# Reading an antibody interface with a DUF2007 protein

The target is a DUF2007 domain-containing protein from Bacteroidota: MNKDWEKVLTTKLPHQAALAKAKLAEQDIDAVIINKQSSAYPMFGMHEVYVPVKNAIIARLIIEHETTNS

The starting antibody Fv, numbered sequentially along each chain: VH: EVQLLESGGGLVQPGGSLRLSCAASGFTSDDSLMSWVRQAPGKGLEWVSSIFLFNGKTYYADSVKGRFTISRDNSKNTLYLQMNSLRAEDTAVYYCARAVFYSGDSGRAEIVWGQGTTVTVSS VL: QAVLTQPASLSASPGASASLTCTLRSGINVEDYFIYWYQQKPGSPPQYLLRYYNDLEKQQGSGVPSRFSGSKDASANAGILLISGLQSEDEADYYCMIFHKKEEVFGGGTKLTVL

Modelled complex:
Amino acid sequence: MNKDWEKVLTTKLPHQAALAKAKLAEQDIDAVIINKQSSAYPMFGMHEVYVPVKNAIIARLIIEHETTNS
Amino acid sequence: EVQLLESGGGLVQPGGSLRLSCAASGFTSDDSLMSWVRQAPGKGLEWVSSIFLFNGKTYYADSVKGRFTISRDNSKNTLYLQMNSLRAEDTAVYYCARAVFYSGDSGRAEIVWGQGTTVTVSS
Amino acid sequence: QAVLTQPASLSASPGASASLTCTLRSGINVEDYFIYWYQQKPGSPPQYLLRYYNDLEKQQGSGVPSRFSGSKDASANAGILLISGLQSEDEADYYCMIFHKKEEVFGGGTKLTVL
């Protein structure tokens, strides 16, 4: 990683990770989704959303405040 | 350890104006969401307005849009609610609330409420 | 149609458990929301209890006893506050809240009586 990154959301549901990334992008915060699927059990996975450490506190605030379907 | 104290409530006639203040004891960082939430006598909690301190973005309930303005001073120690064109249905206890999320500790959150200030709109 | 619906009242005996529900309206999915819970005693401001998104993203408020816990019932489209080992001091009003369309939306509240 070019910068220190911090995990700000963990979910088993890929659309929730994608929604979180989209909300962060609206605020110009870079986010990366890492899918931690096991090669032995590819149907199971966790989606982890990472942001640069400098944005982590604000990212958590955005994610929790901006949980909207529209 | 932040404590919030509201002030500025009182009795006002319909159509009047009132300015509420919420003083924070201690430093308020840009990483906070601050809100006004009201409670009419014998009723539940109703959100009024919020402000993200980091970018100054404000949000309002439809019932108060165009009449109420949330703001803060430059020191970020005091939050305000300017209430204009007051109506009887604005009668409530007004609470100030602050939400803060912390880094490095699995996204720990602190949500603190003030003690409230009473607004009565009556002829 | 209210965004969040809570039963107006609930009674339970000391030492028992109470399960307080916060049902989201049709068209929105409880799985997508952080569910916040607040306790309010007469004459006092609300106090933050906990928030719940999933078992990996949840947080207990500072000083809140572990007998308070959050969960979700996806089939009922509801957030759940469970209070186990009920004590007389748990008699209070309980509110759920979500951030929905950039607004803070509260349920109507449940009055819990411990008899």

Every structure and outcome here is computed from modelled complexes, and none is measured.

## The CDR3 loops and the VL face

Q: What happens with F to Y at position 101 of VH, together with K to Y at position 101 of VL?

A: The pair is predicted to be neutral, so the starting design remains the parent, the running best on which each step builds. In CDR-H3, tyrosine keeps phenylalanine's packing against target R60, L61 and E64, reaches H65 and hydrogen bonds to E64. The CDR-L3 position only grazes the target either way. Elsewhere, VH Y59 leaves target H65 and VL K102 loses its salt bridge to target E66, so gains and losses may cancel.

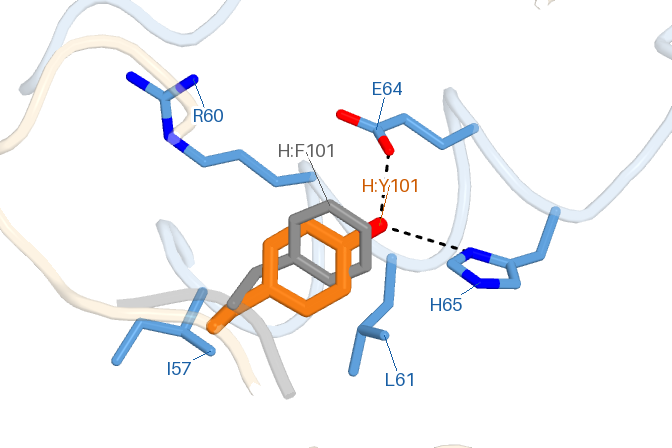
VH F to Y at position 101, with the old side chain gray, the new one orange, and target I57, R60, L61, E64 and H65 blue. Each close-up shows one of several predicted models, with close polar atoms joined by dashes; the text follows the consensus of the predictions, so the two can differ.

Q: How does F to L at position 34 of VL fare?

A: It ranks far lower. In the parent, this CDR-L1 ring rests against target I63 and E64, while the leucine variant has no reliable placement. A smaller, branched side chain probably cannot cover the helix as the flat ring does.

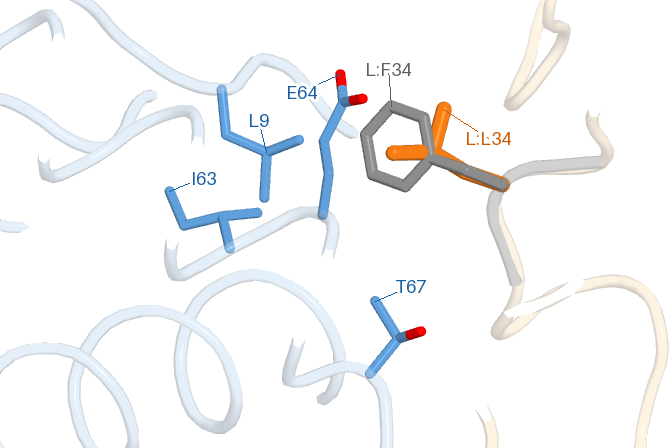
VL F to L at position 34, laid onto the parent's pose, beside target L9, I63, E64 and T67.

Q: What about R to Q at position 51, in the VL framework?

A: This is predicted to be very harmful. The arginine lies against target E64 and forms a salt bridge with it. Glutamine is shorter and uncharged, so losing that pairing is a likely cause, though the variant's pose is uncertain.

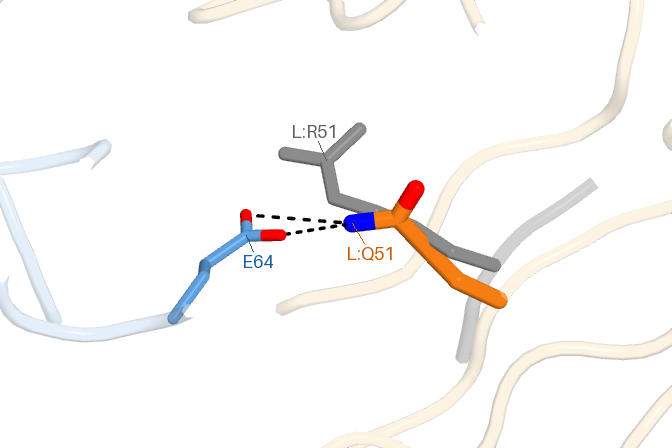
VL R to Q at position 51, with target E64.

## The CDR-H2 loop

Q: What does F to V at position 54 of VH do?

A: It makes the design less likely to bind, by the model. The phenylalanine makes a hydrophobic contact with target I58, and the valine variant cannot be placed with confidence. Valine is also nonpolar, which suggests that reach or surface area matters here.

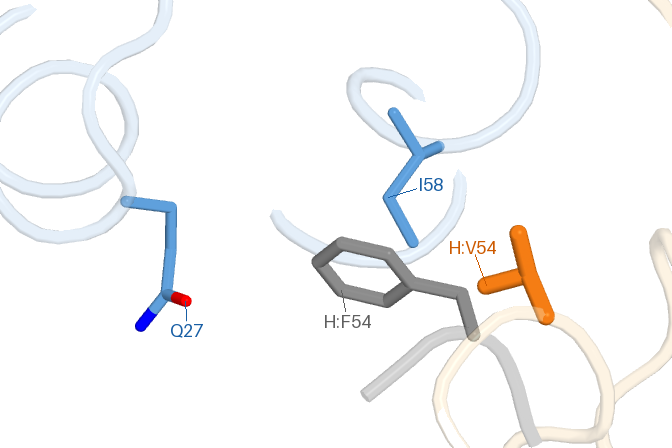
VH F to V at position 54, near target Q27 and I58.

Q: And F to T at position 54 of VH?

A: This also ranks lower than the parent, again without a dependable pose. Threonine is shaped like valine but carries a hydroxyl. Since both fall short, the simplest inference is that neither replaces the large ring against target I58.

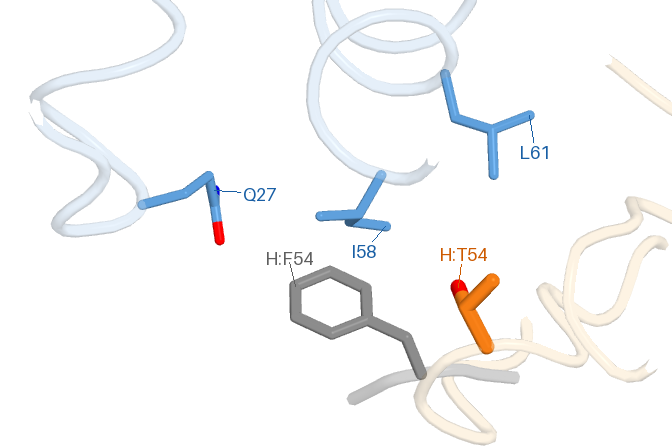
VH F to T at position 54, near target Q27, I58 and L61.

## The CDR-L1 and CDR-L2 loops

Q: What follows from D to H at position 32 of VL?

A: The mutation is predicted to be beneficial, and this design becomes the parent. In CDR-L1, histidine keeps aspartate's hydrogen bond to target H15 and adds packing against Q16. VL F34 also gains contact with target L9, while VL Y53 touches and hydrogen bonds to target T11. A polar ring that can both bond and pack may suit this spot, although the neighbours could share the credit.

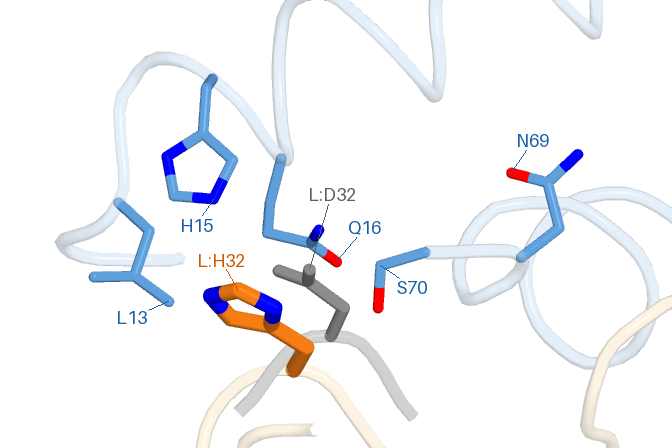
VL D to H at position 32, with target L13, H15, Q16, N69 and S70.

Q: How does the new parent take E to D at position 57 of VL?

A: The step is predicted to be deleterious. In CDR-L2, glutamate lies against target L9 and T10 and hydrogen bonds to the T10 backbone. Aspartate, one carbon shorter, loses those contacts and sits near the like charge of target E64. New contacts from VL H32, F34 and L56 apparently do not compensate.

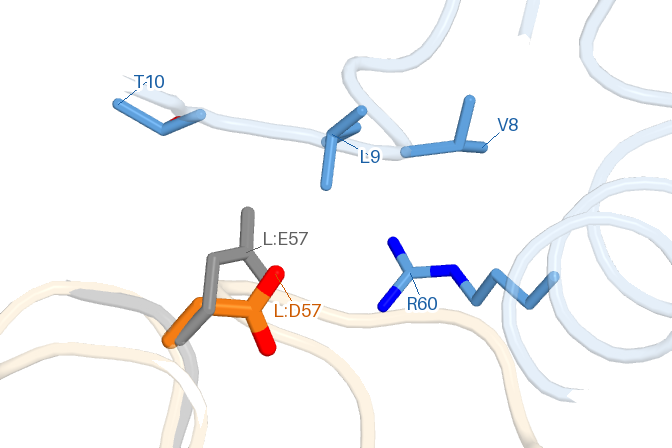
VL E to D at position 57, beside target V8, L9, T10 and R60.

## Across the VH loops

Q: What comes of Y to K at position 59 of VH?

A: The design is much less likely to bind, by the model. This CDR-H2 tyrosine leans on target H65, whereas lysine makes no lasting contact. The hydrogen bond from VH N55 to target Q27 also disappears. A flexible, charged chain seems a poor substitute for a ring against histidine.

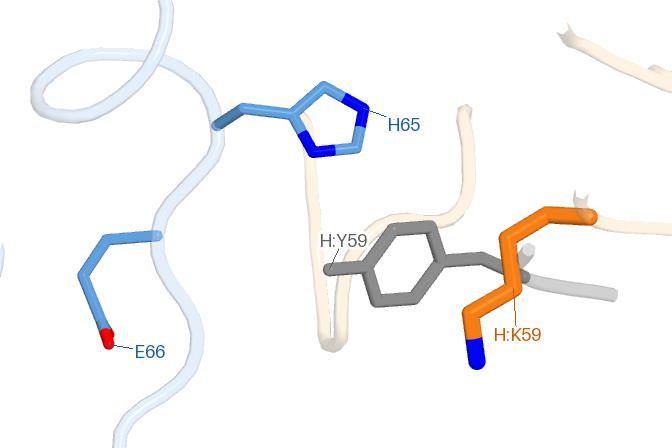
VH Y to K at position 59, with target H65 and E66.

Q: Where does S to K at position 103 of VH rank?

A: It ranks about level, and the parent stays. The CDR-H3 serine only brushes the target in this parent, while lysine reaches far enough to pack against target E6 and I57. Meanwhile, VH F52 loses contact with target L61, and VL K102 is no longer near the like charge of target K23. These changes bring no clear net gain.

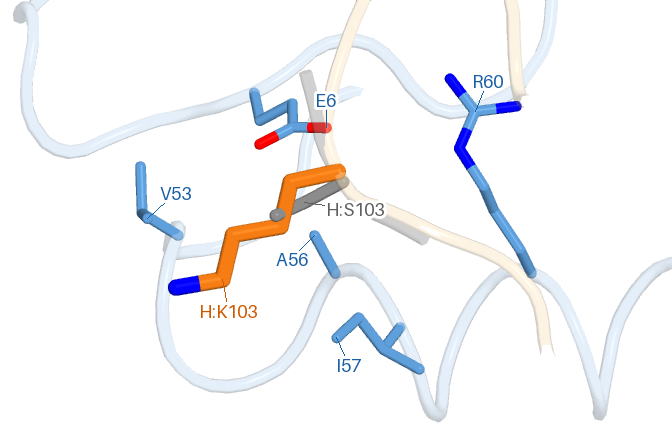
VH S to K at position 103, among target E6, V53, A56, I57 and R60.

Q: What is the effect of V to T at position 100 of VH?

A: It is predicted to be strongly deleterious. This CDR-H3 valine scarcely meets target I57, so direct contacts do not explain the result, and the variant gives no trustworthy pose to inspect. Perhaps a nonpolar side chain here supports the loop's shape.

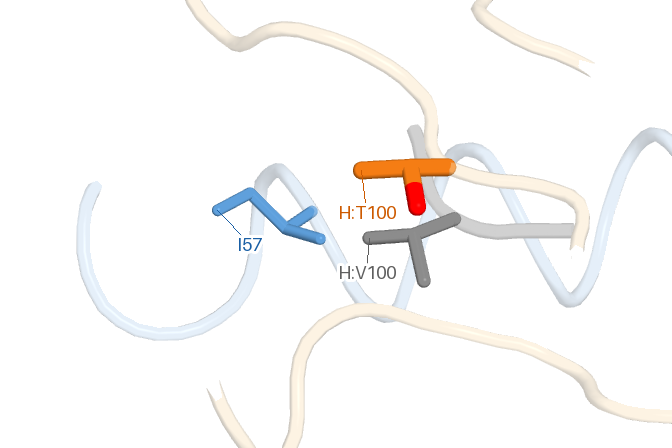
VH V to T at position 100, with target I57.

Q: How about L to V at position 33 of VH?

A: The variant ranks far below the parent. Leucine in CDR-H1 meets target L61 in a hydrophobic contact, and with valine the complex is uncertain. The shorter side chain may be unable to span the gap to the helix.

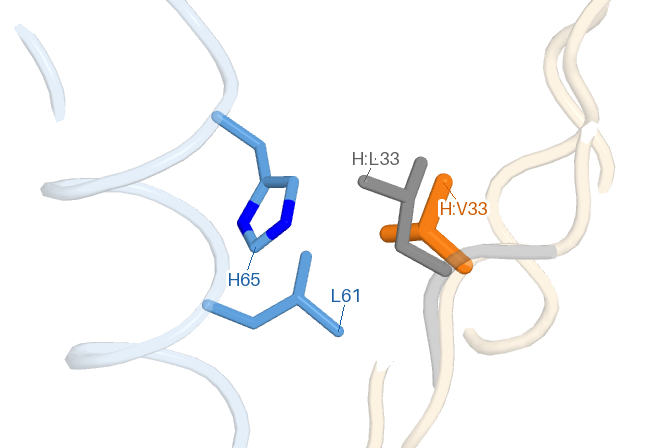
VH L to V at position 33, near target L61 and H65.

## The CDR1 loops of both chains

Q: What happens with E to R at position 31 of VL?

A: The mutation is predicted to be highly harmful. In the parent, this CDR-L1 glutamate forms a salt bridge with target K12. Arginine would plausibly turn that attraction into repulsion, though the variant is too poorly placed to confirm it.

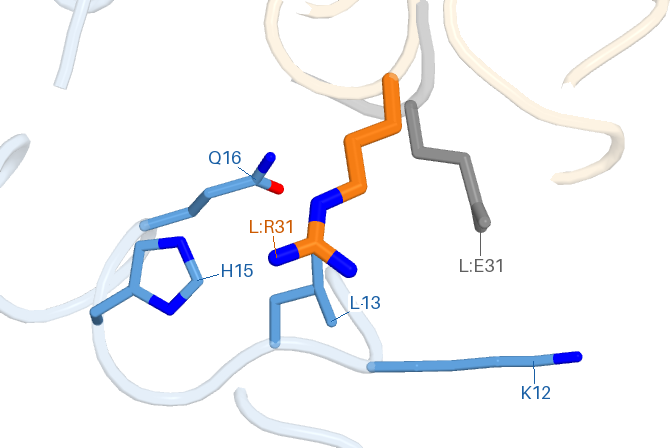
VL E to R at position 31, beside target K12, L13, H15 and Q16.

Q: What does Y to H at position 33 of VL do?

A: It is predicted to be harmless, but is not carried forward. Histidine preserves tyrosine's packing against target T68 and gives up its hydrogen bond to S70. That bond, at the very end of the target chain, appears dispensable.

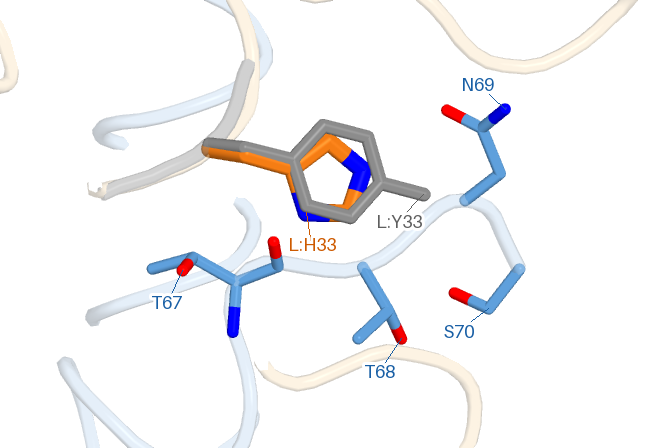
VL Y to H at position 33, with target T67, T68, N69 and S70.

Q: How does D to E at position 31 of VH fare?

A: It ranks higher and becomes the parent, with VL H32 still in place. Both acids pack against target I57 and I58 from CDR-H1, so the contacts do not explain the gain. Glutamate's extra methylene may fit the two isoleucines better while holding the charge farther from them.

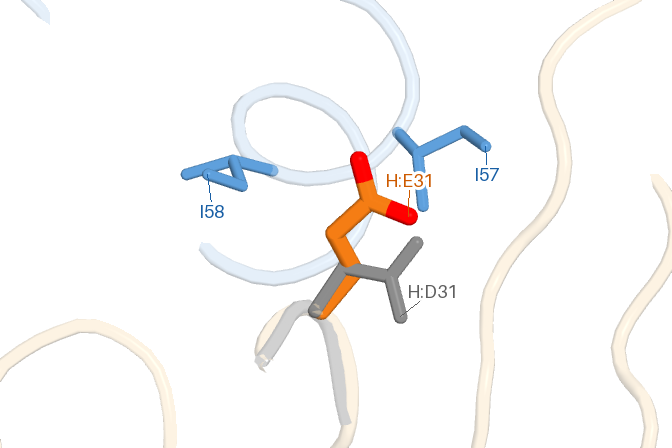
VH D to E at position 31, beside target I57 and I58.

## CDR-H3 and the VL loops

Q: What follows from D to P at position 105 of VH?

A: The step is predicted to be neutral, leaving the parent unchanged. Aspartate has no consistent partner on the target, and proline only skims target K7 and R60. Neighbouring VH G104 gains a backbone hydrogen bond to target R60. The loop seems to tolerate a more rigid residue without profiting from it.

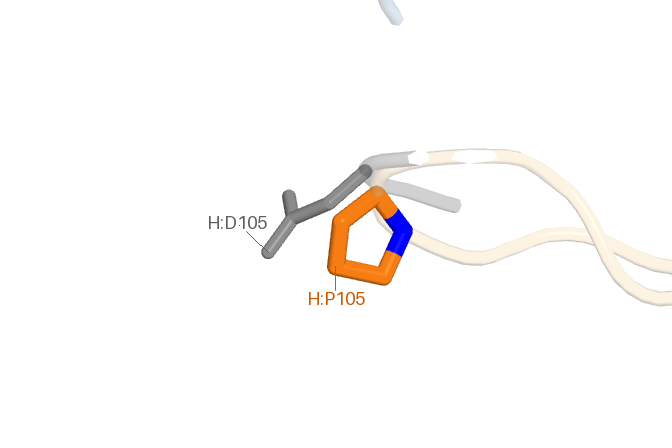
VH D to P at position 105, with no target residue close enough to be drawn.

Q: What about F to K at position 101 of VH, combined with F to R at position 99 of VL?

A: The design is about as likely to bind as the parent, by the model, and neither mutation is kept. VH K101 trades the ring's packing on target R60, L61 and E64 for contact with I57. In CDR-L3, VL R99 replaces packing on target E64 with a salt bridge and retains the contacts with H65 and T68.

Elsewhere, VH R108 hydrogen bonds to the backbone of target V8 and lies against R60 despite their like charges. VH G104 loses its bond to target E6, and VL K102 its packing on target H65. The effects may offset each other, but neither mutation can be judged alone.

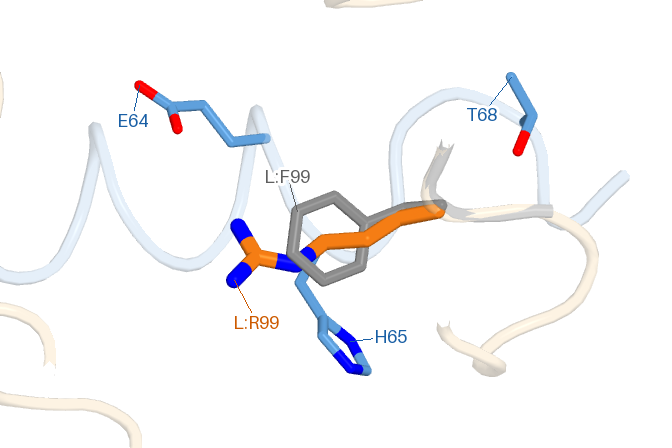
VL F to R at position 99, with target E64, H65 and T68.

Q: Where does L to E at position 56 of VL rank?

A: It ranks about the same, so the parent stands. Glutamate keeps this CDR-L2 position against target T10 and also touches M46. Its methylene groups may supply enough of the surface that leucine offers.

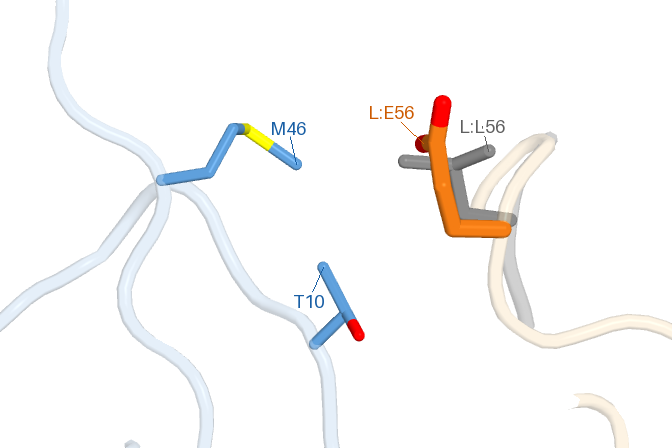
VL L to E at position 56, near target T10 and M46.

Q: What comes of A to R at position 99 of VH, together with H to D at position 32 of VL?

A: The pair is predicted to be helpful, and both mutations are kept. Alanine in CDR-H3 has no stable target contact, whereas the long arginine packs against target L61. At VL position 32, the restored aspartate exchanges histidine's packing on target Q16 for hydrogen bonds to H15 and Q16. VL E31 and Y53 also gain bonds to target Q16, while bonds from VH N55, VH Y59 and VL Y53 to target Q27, E66 and T11, respectively, are lost.

Histidine outranks aspartate in the earlier single step, which makes the arginine a tempting explanation. However, the arginine is never tried alone, so the gain belongs to the pair.

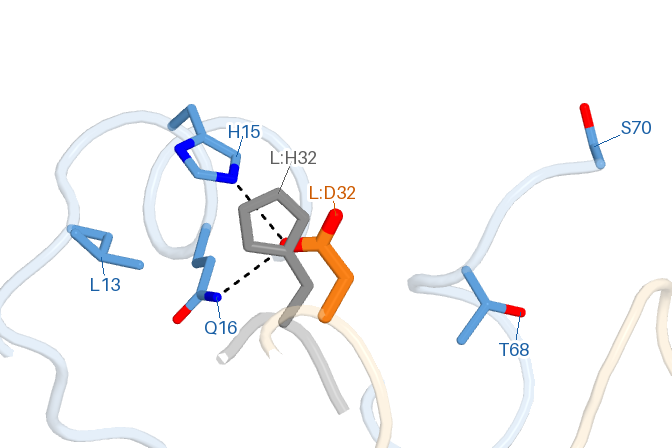
VL H to D at position 32, with target L13, H15, Q16, T68 and S70.

## The whole interface

That step gives the best design overall, which ranks far higher than the start and differs from it only by VH E31 and VH R99: VH: EVQLLESGGGLVQPGGSLRLSCAASGFTSDESLMSWVRQAPGKGLEWVSSIFLFNGKTYYADSVKGRFTISRDNSKNTLYLQMNSLRAEDTAVYYCARRVFYSGDSGRAEIVWGQGTTVTVSS VL: QAVLTQPASLSASPGASASLTCTLRSGINVEDYFIYWYQQKPGSPPQYLLRYYNDLEKQQGSGVPSRFSGSKDASANAGILLISGLQSEDEADYYCMIFHKKEEVFGGGTKLTVL

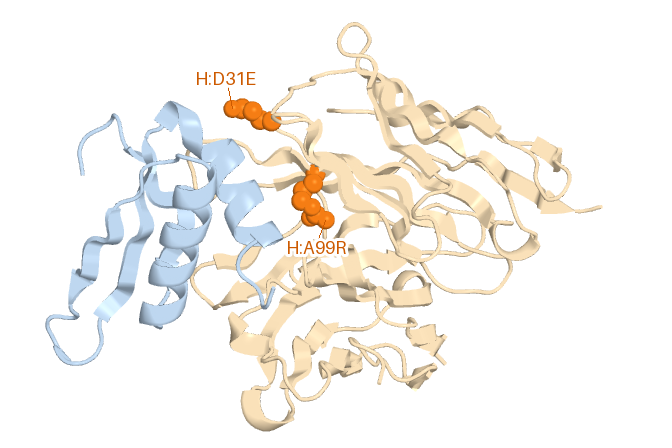
The final complex, with the target pale blue, the binder pale orange, and side chains that differ from the start as orange spheres.

The predictions favor large side chains covering the target's helical stretch from I57 to E66. They prefer aromatic rings at VH 54 against target I58, VH 59 against target H65, and VL 34 against target I63 and E64. Target E64 is also best served by the positive charge of VL R51. Glutamate is preferred to aspartate at VH 31, beside target I57 and I58, and VH R99 against target L61 is favored in combination with VL D32.

Along target residues 9 to 16, the predictions favor polar groups with suitable reach and charge: glutamate at VL 57 for the T10 backbone, glutamate at VL 31 near K12 and Q16, and a hydrogen-bonding residue at VL 32 for H15. There is more latitude at VH 103 and 105 and at VL 33 and 56, where the mutations tried make little difference.

The changes they disfavor are replacing the rings at VH 54, VH 59 or VL 34, neutralizing VL R51, reversing the charge of VL E31, and shortening VL E57. They also favor keeping the nonpolar VH L33 and V100, where even conservative mutations rank far lower, although neither residue is a main contact in the final complex.